Engineer: The target is a stress-response A/B barrel domain-containing protein from Spizellomyces: MTVTHIVLFKVKPDIPPQQLAEFDTQVRSLKQVPGVQKLSFGPTFKTDRARGYTHALVVELPNQQALNDYAANEHHVTVIKNHIRPAVMEDGILAMDIEQ

The starting antibody Fv, numbered sequentially along each chain, is: VH: EVQLQQSGPELVQPGASVKISCKTSGYTFTWNVIHWVKQSHGKSLEWIGGILSASGRTSYKQSFKDKATLTVDKSSSTAYMELNSLTSEDSAVYYCATIPFRYWGQGTLVTVSA VL: DILLTQSPAILSVSPGERVSFSCRASQSDGNSRHWFQQRINGSPRLLIEYITELASGIPSRFSGSGSGTDFTLTINSVESEDIADYYCQQLTKTPTTFGSGTKLEIK

Modelled complex:
């Protein structure tokens, strides 16, 4: 069963443009992690019901083991530490995972 | 479809200023950075700076910090770059780009007459 | 700033030949190597993102590869419409920088 990994971000409102560009680039680079079948990322174009979340990441993976491997991957861990955490607000990450 | 439409060519005198527009459509203007890029005739591309439309906050390459001023008008989904104190070295084609460089404007030729 | 050096400055090949464009970074900078085509009087057109990812609408004869400091754009079988300048870009470190460019000529 394929896994859809969904992550919503509350990007800091006054993020410097260069930091936002690095965040965007690095999140999109997660498509290079082994097992990723598809990666979609970008800002929401509708904000009324977004509850303050600004960006969504959607990752398609072949199974739950691939999700575990993705989570532990060195590139993924580095992106979280160096690019995601500094760019998002405190408690600004919401994640969920579904199977199809 | 994402589109960036730039203002037309400019022929200007040394010492003058010019303001180039980049009207955007087909995407969320607020959270994407609009980047500006210079290309002198027969030369490579050089990043000038970027502006986040959500906040109006700017970042500049150091060499352009005193040359270029980036602004946005959210109501018209338009980004602007003003170049001041023009010299012949500023003669170039200027592009806007976004997401982050997937979509480009058609370019604006600026010619600074000697 | 990260310097991107493209070599050679000019590639001249016959239609149907395989051609490769070199982009060398002054330091290892990760996974953000993008490639652009620019035809005469045209805007840059994105070909490849993140070293290997073909952009939407780009023919499959284009591909990207590389790691560390050495990156390559390849056209499997060159067509006449591929006459253009080609640029690499890095987005890993600010300021983003572009390579010096390689001109493709068709004999």
């Amino acid at each position: 069963m394929t896994v859809t990994h969904i992550v919503l971000f509350k990007v800091k409102p006054d993020i410097p443009p260069q930091q936002l560009a690095e965040f965007d680039t690095q999140v999109r680079s997660l498509k290079q992690v082994p097992g990723v079948q598809k990666l979609s990322f970008g800002p929401t174009f509708k904000t009324d019901r977004a509850r303050g979340y600004t960006h969504a990441l959607v990752v398609e993976l072949p199974n739950q083991q691939a999700l575990n491997d993705y989570a532990a991957n060195e590139h993924h861990v580095t992106v979280i530490k160096n690019h995601i955490r500094p760019a998002v607000m405190e408690d600004g990450i919401l994640a969920m995972d579904i199977e199809q | 479809e994402v589109q960036l439409q730039q203002s037309g060519p400019e022929l200007v005198q040394p010492g003058a200023s010019v303001k180039i527009s980049c009207k955007t459509s087909g995407y969320t203007f607020t959270w994407n950075v609009i980047h500006w890029v210079k290309q002198s005739h027969g030369k490579s591309l050089e990043w000038i700076g970027g502006i986040l439309s959500a906040s109006g906050r700017t970042s500049y390459k150091q060499s352009f910090k005193d040359k270029a001023t980036l602004t946005v008008d959210k109501s018209s989904s338009t980004a602007y770059m003003e170049l001041n104190s023009l010299t012949s070295e500023d003669s170039a084609v200027y592009y806007c780009a976004t997401i982050p460089f997937r979509y480009w404007g058609q370019g604006t030729l600026v010619t600074v007459s000697a | 700033d990260i310097l991107l050096t493209q070599s050679p400055a000019i590639l001249s090949v016959s239609p149907g030949e395989r051609v490769s464009f070199s982009c060398r970074a002054s330091q290892s900078d990760g996974n953000s190597r993008h490639w652009f085509q620019q035809r005469i009087n045209g805007s840059p057109r994105l070909l490849i993102e993140y070293i290997t990812e073909l952009a939407s609408g780009i023919p499959s004869r284009f591909s990207g590869s590389g790691s560390g400091t050495d990156f390559t754009l390849t056209i499997n079988s060159v067509e006449s419409e591929d006459i253009a300048d080609y640029y690499c870009q890095q987005l890993t470190k600010t300021p983003t920088t572009f390579g010096s460019g390689t001109k493709l000529e068709i004999k």

Analyst: Every structure and effect discussed here comes from computational prediction rather than measurement.

Engineer: Should light-chain T94F go into affinity maturation?

Analyst: Yes, it is predicted to boost binding. In CDR-L3, T94 touches Q18 and hydrogen-bonds to E22 on a target helix. Phenylalanine lies against both and the intervening A21, and bonds to E22 through its backbone. The broader cover probably outweighs the loss of a salt bridge between heavy-chain R57 and target D14. F94 joins the parent sequence.

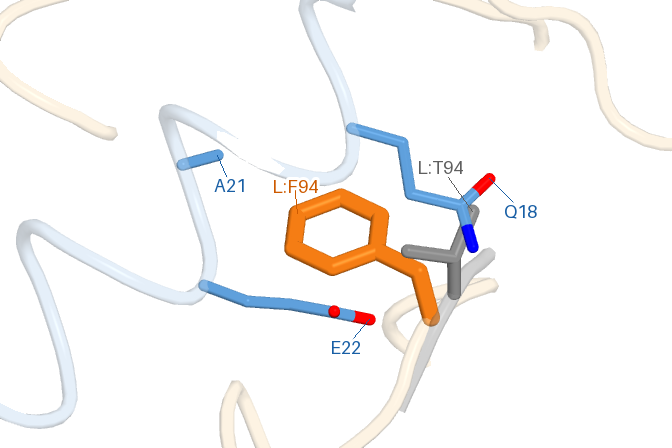
Light-chain T94F beside target Q18, A21 and E22, with the old side chain gray, the new one orange and target residues blue. These views use one predicted model apiece and draw its polar contacts as dashes; the text goes by what most predictions agree on, which may be fewer bonds.

Engineer: How does heavy-chain P100A with light-chain I51A/F94L compare with the parent sequence?

Analyst: It is predicted to bind far more weakly. Heavy-chain P100 and light-chain I51 only graze target D24 and Q32 in the parent, while F94 has substantial contact. The variant has no reliable modelled pose, so neither its contacts nor the responsible change can be identified.

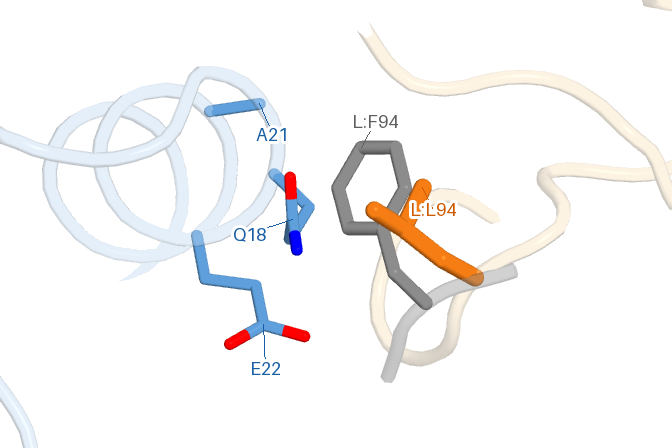
Light-chain F94L with target Q18, A21 and E22.

Engineer: Could light-chain E53D weaken the interaction?

Analyst: Unlikely; the prediction is that it strengthens it. Both acids at this CDR-L2 position form a salt bridge with target K31, and heavy-chain T28 picks up contact with target F45. The shorter aspartate may hold the charge pair with less flexibility, though the contacts do not settle the reason. D53 is carried forward.

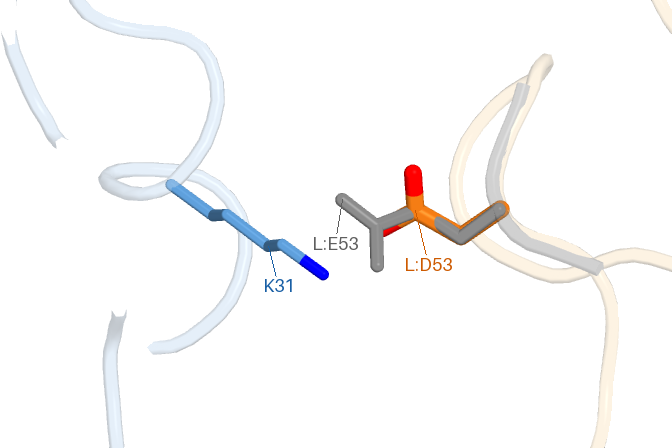
Light-chain E53D with target K31.

Engineer: Which way does affinity move with light-chain L91T?

Analyst: It is predicted to stay about level. Leucine in CDR-L3 hardly reaches target T25, whereas threonine rests against it and makes a backbone hydrogen bond. Light-chain F94 also adds a backbone bond to target Q18. These additions bring no clear benefit, and the parent keeps L91.

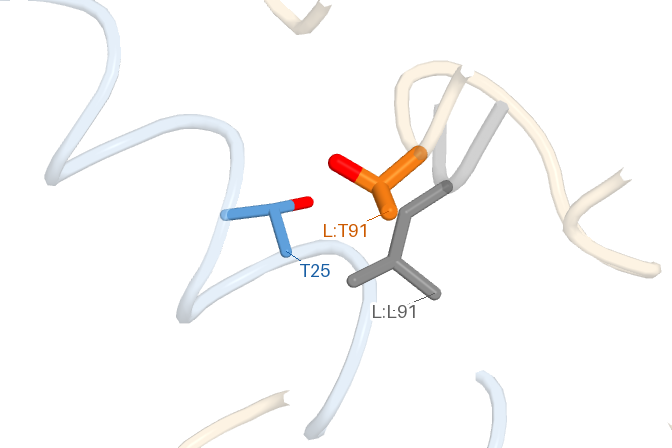
Light-chain L91T with target T25.

Engineer: Is light-chain F94V worth taking into maturation?

Analyst: No, it is expected to undermine binding severely. Valine retains only target Q18, giving up A21 and E22. Heavy-chain W31 also loses target L20, and light-chain D53 loses its salt bridge. Being hydrophobic is apparently insufficient here without the ring's reach.

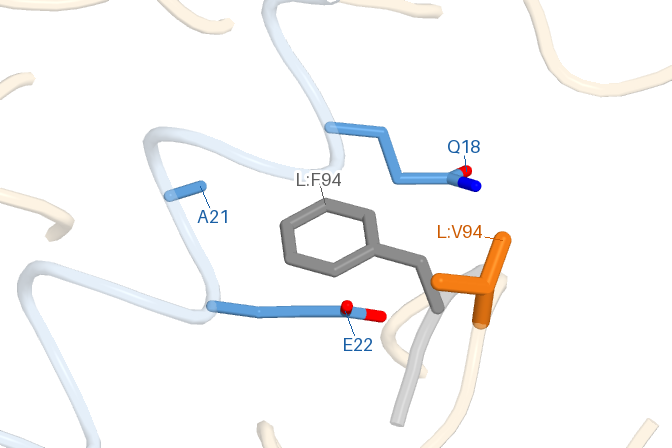
Light-chain F94V with target Q18, A21 and E22.

Engineer: Describe how heavy-chain R57K binds relative to the parent sequence.

Analyst: Predicted binding is about the same. In CDR-H2, arginine hydrogen-bonds to the backbone of target D14 and lies against P16 and P17, where a loop enters the helix. Lysine touches D14 and P17 without that bond, suggesting that another long, basic side chain can serve. R57 stays.

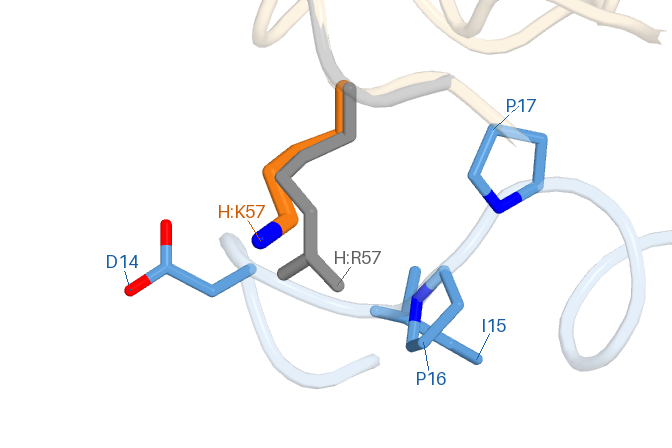
Heavy-chain R57K with target D14, I15, P16 and P17.

Engineer: Might light-chain L91Q loosen the interaction?

Analyst: Yes, it likely does, according to the prediction. Glutamine replaces leucine's marginal contact with packing and a hydrogen bond to target T25, so the contacts do not explain the decline. Confining a long polar side chain may cost more than the bond returns.

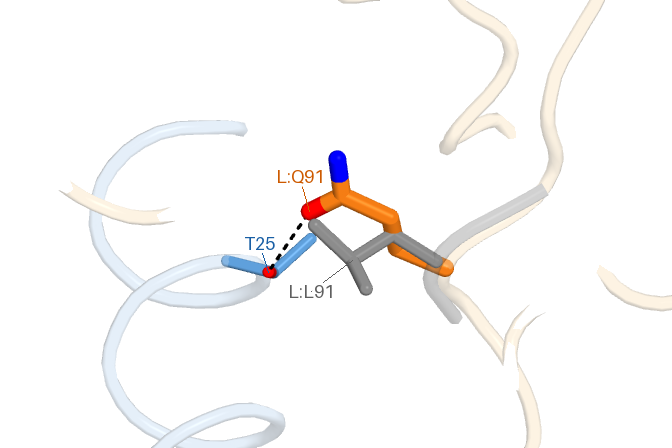
Light-chain L91Q with target T25.

Engineer: Where does affinity go with heavy-chain T28F/R57F and light-chain F94K?

Analyst: Sharply downward in the prediction, with no dependable pose. The changes replace residues that meet target F45, the loop around D14, and the helix around A21. Losing F94 is a plausible cause given the valine result, but the three effects cannot be separated.

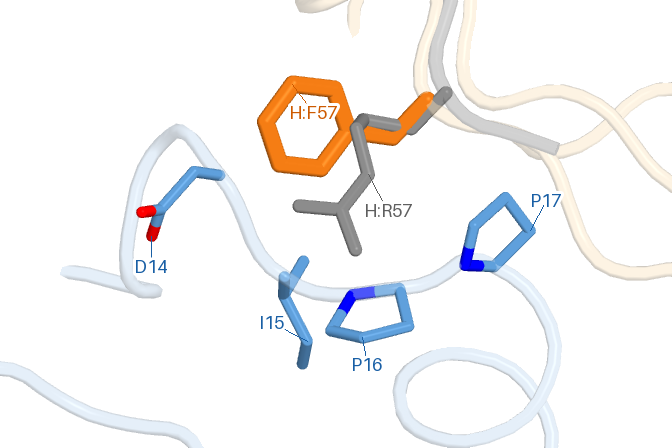
Heavy-chain R57F with target D14, I15, P16 and P17.

Engineer: Does light-chain Y50E belong in the maturation round?

Analyst: It is optional, since predicted binding is essentially unaffected. This CDR-L2 tyrosine covers target T25, R28 and S29, with backbone-mediated hydrogen bonds to T25 and Q32. Glutamate has only a backbone bond to target K31. The contacts leave this tolerance unexplained, although a negative charge near target R28 and K31 might compensate. Y50 remains.

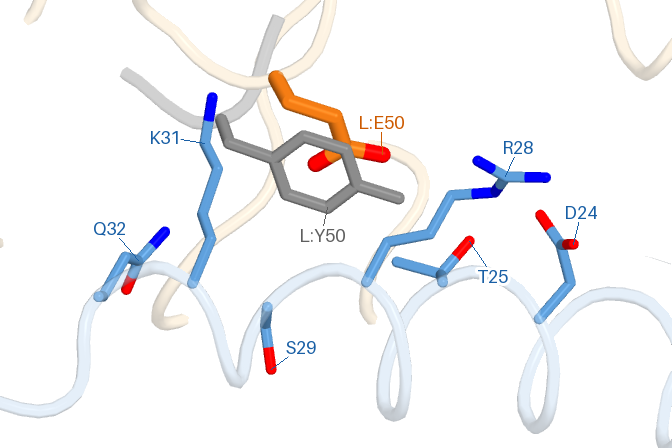
Light-chain Y50E with target D24, T25, R28, S29, K31 and Q32.

Engineer: How does heavy-chain A54L/I99Q with light-chain I51A bind compared with the parent?

Analyst: More tightly, as modelled. In CDR-H3, I99 has no consistent target contact, but glutamine sits against target A21 and D24 and hydrogen-bonds to D24, T25 and the A21 backbone. Its amide can both donate and accept bonds, which suits this polar patch.

Heavy-chain L54 newly brushes target P13, while light-chain A51 gives up a faint contact with Q32. Heavy-chain R57 gains packing on target D14, and T28 loses F45. Q99 is an attractive explanation, but it is not isolated. All three changes enter the parent sequence.

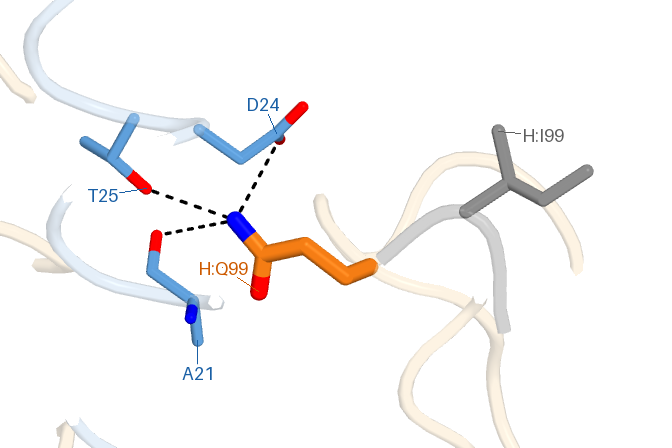
Heavy-chain I99Q with target A21, D24 and T25.

Engineer: Could light-chain F94D harm the interaction?

Analyst: Yes, a large loss is predicted. Aspartate touches only target Q18 and puts a negative charge near target E22. Heavy-chain R57 also loses its packing on D14. Repulsion probably compounds the loss of the ring's surface.

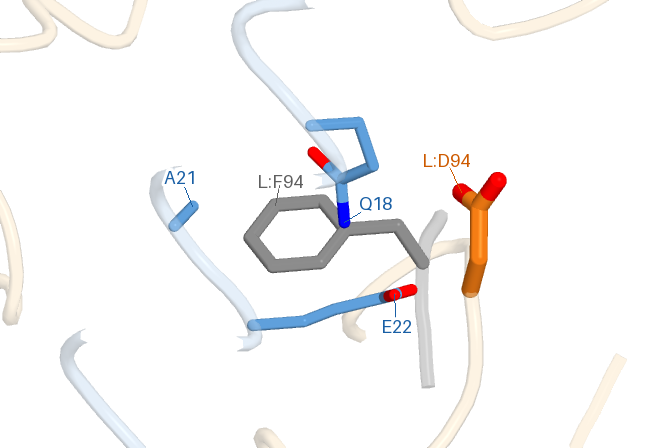
Light-chain F94D with target Q18, A21 and E22.

Engineer: In which direction does heavy-chain S59Q shift affinity?

Analyst: Downward, by prediction. Both residues at this CDR-H2 position contact target P17 and Q18 and hydrogen-bond to the Q18 backbone. The contacts offer no explanation, though the compact serine may make the same bond with less strain.

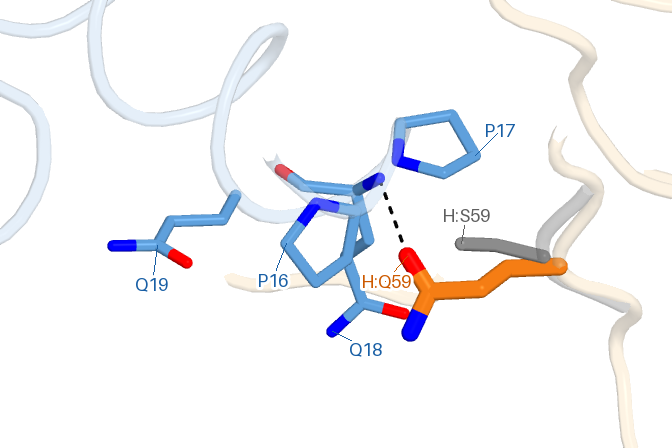
Heavy-chain S59Q with target P16, P17, Q18 and Q19.

Engineer: Should light-chain Y50R/L91Y/F94V advance to maturation?

Analyst: No, it is predicted to impair binding greatly. R50 keeps target S29 and Q32 but loses T25 and R28. Y91 settles against target T25, while V94 again holds only Q18, and heavy-chain R57 stops packing on D14. F94V is very damaging alone in the predictions, so this says little about the other two changes.

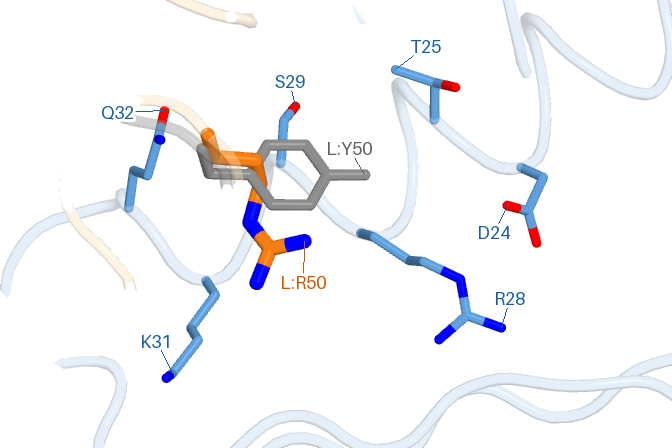
Light-chain Y50R with target D24, T25, R28, S29, K31 and Q32.

Engineer: Describe heavy-chain Q99R against the parent sequence.

Analyst: It is expected to bind more weakly. Arginine loses glutamine's bonds to target A21, D24 and T25 and sits near the positively charged target R28. Elsewhere, heavy-chain R102 moves away from R28, R57 loses packing on D14, and light-chain T52 and L91 gain contacts with target Q32 and T25. Despite the nearby acidic D24, a neutral amide seems to fit better.

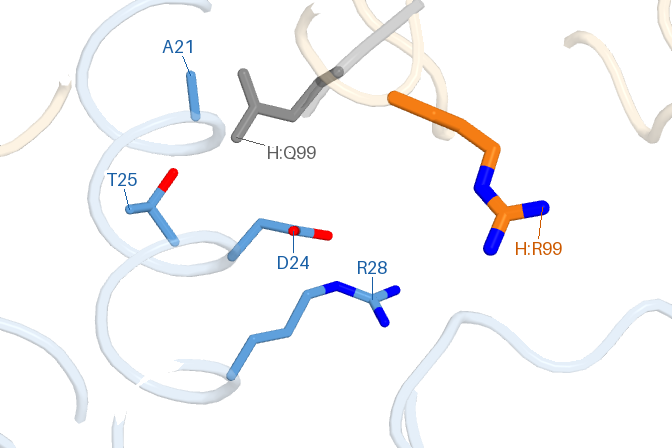
Heavy-chain Q99R with target A21, D24, T25 and R28.

Engineer: Could light-chain L91T weaken the interaction in the current parent?

Analyst: Unlikely; here it is predicted to strengthen it. Both residues only skim target T25, and the contact differences lie in the heavy chain. T28, W31 and P100 gain target F45, P13 and R28 respectively, while Q99 loses its bond to the A21 backbone. The smaller residue may let the Fv seat differently. Its earlier neutral result suggests that the benefit depends on the surrounding sequence. T91 is kept.

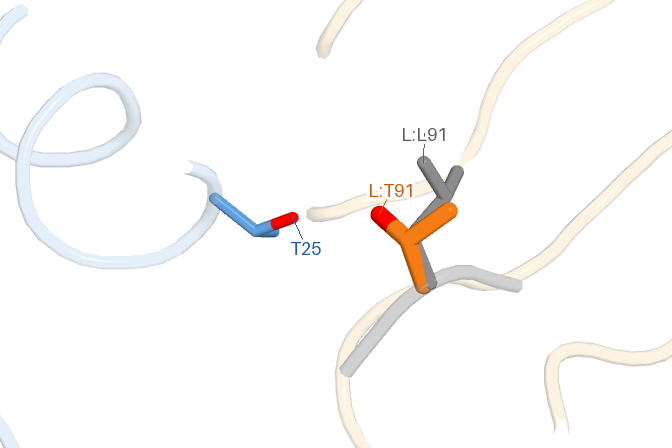
Light-chain L91T with target T25.

Engineer: What happens to affinity with heavy-chain Q99I and light-chain Y50F/K93Y?

Analyst: It falls steeply in the prediction. I99 loses glutamine's contacts with target A21, D24 and T25. Without the hydroxyl, F50 loses the bond to the T25 backbone and touches only target R28. Y93 loses lysine's slight contact with target E22. Heavy-chain P100 also leaves target R28, and light-chain F94 loses its backbone bonds. The missing hydrogen bonds may matter, but no single change can be blamed.

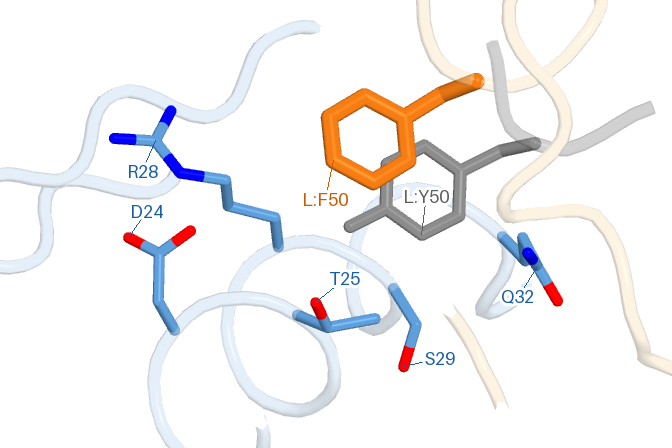
Light-chain Y50F with target D24, T25, R28, S29 and Q32.

Engineer: Which design comes out best overall?

Analyst: The one with heavy-chain A54L/I99Q and light-chain I51A/E53D/L91T/T94F. It has a confidently modelled interface and is predicted to bind far better than the start: VH: EVQLQQSGPELVQPGASVKISCKTSGYTFTWNVIHWVKQSHGKSLEWIGGILSLSGRTSYKQSFKDKATLTVDKSSSTAYMELNSLTSEDSAVYYCATQPFRYWGQGTLVTVSA VL: DILLTQSPAILSVSPGERVSFSCRASQSDGNSRHWFQQRINGSPRLLIEYATDLASGIPSRFSGSGSGTDFTLTINSVESEDIADYYCQQTTKFPTTFGSGTKLEIK

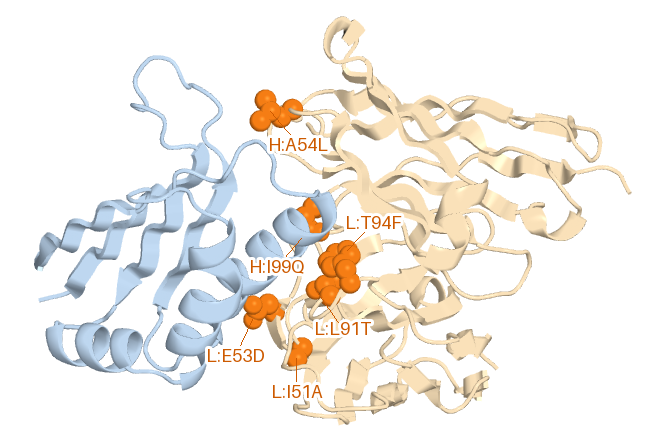
The final complex, with the target pale blue, the binder pale orange and side chains that differ from the start as orange spheres.

Engineer: What does this target want from a binder?

Analyst: The predictions favor coverage along the target helix from P17 to Q32. The clearest preference is phenylalanine at light-chain 94, spanning target Q18, A21 and E22. They also favor a neutral amide at heavy-chain 99 for target D24 and T25, a short acid at light-chain 53 for target K31, and a small serine at heavy-chain 59. Threonine at light-chain 91 helps in the final context.

Heavy-chain 57 accepts either arginine or lysine. Light-chain Y50 makes broad contact, yet glutamate is tolerated there. Heavy-chain W31, V33 and L52 supply hydrophobic packing around target L20, with W31 extending to the strand residues P43, T54 and H55, although none of the three is varied.

The predictions argue against valine or aspartate at light-chain 94, arginine at heavy-chain 99, and glutamine at heavy-chain 59 or light-chain 91, where even an added hydrogen bond brings no gain.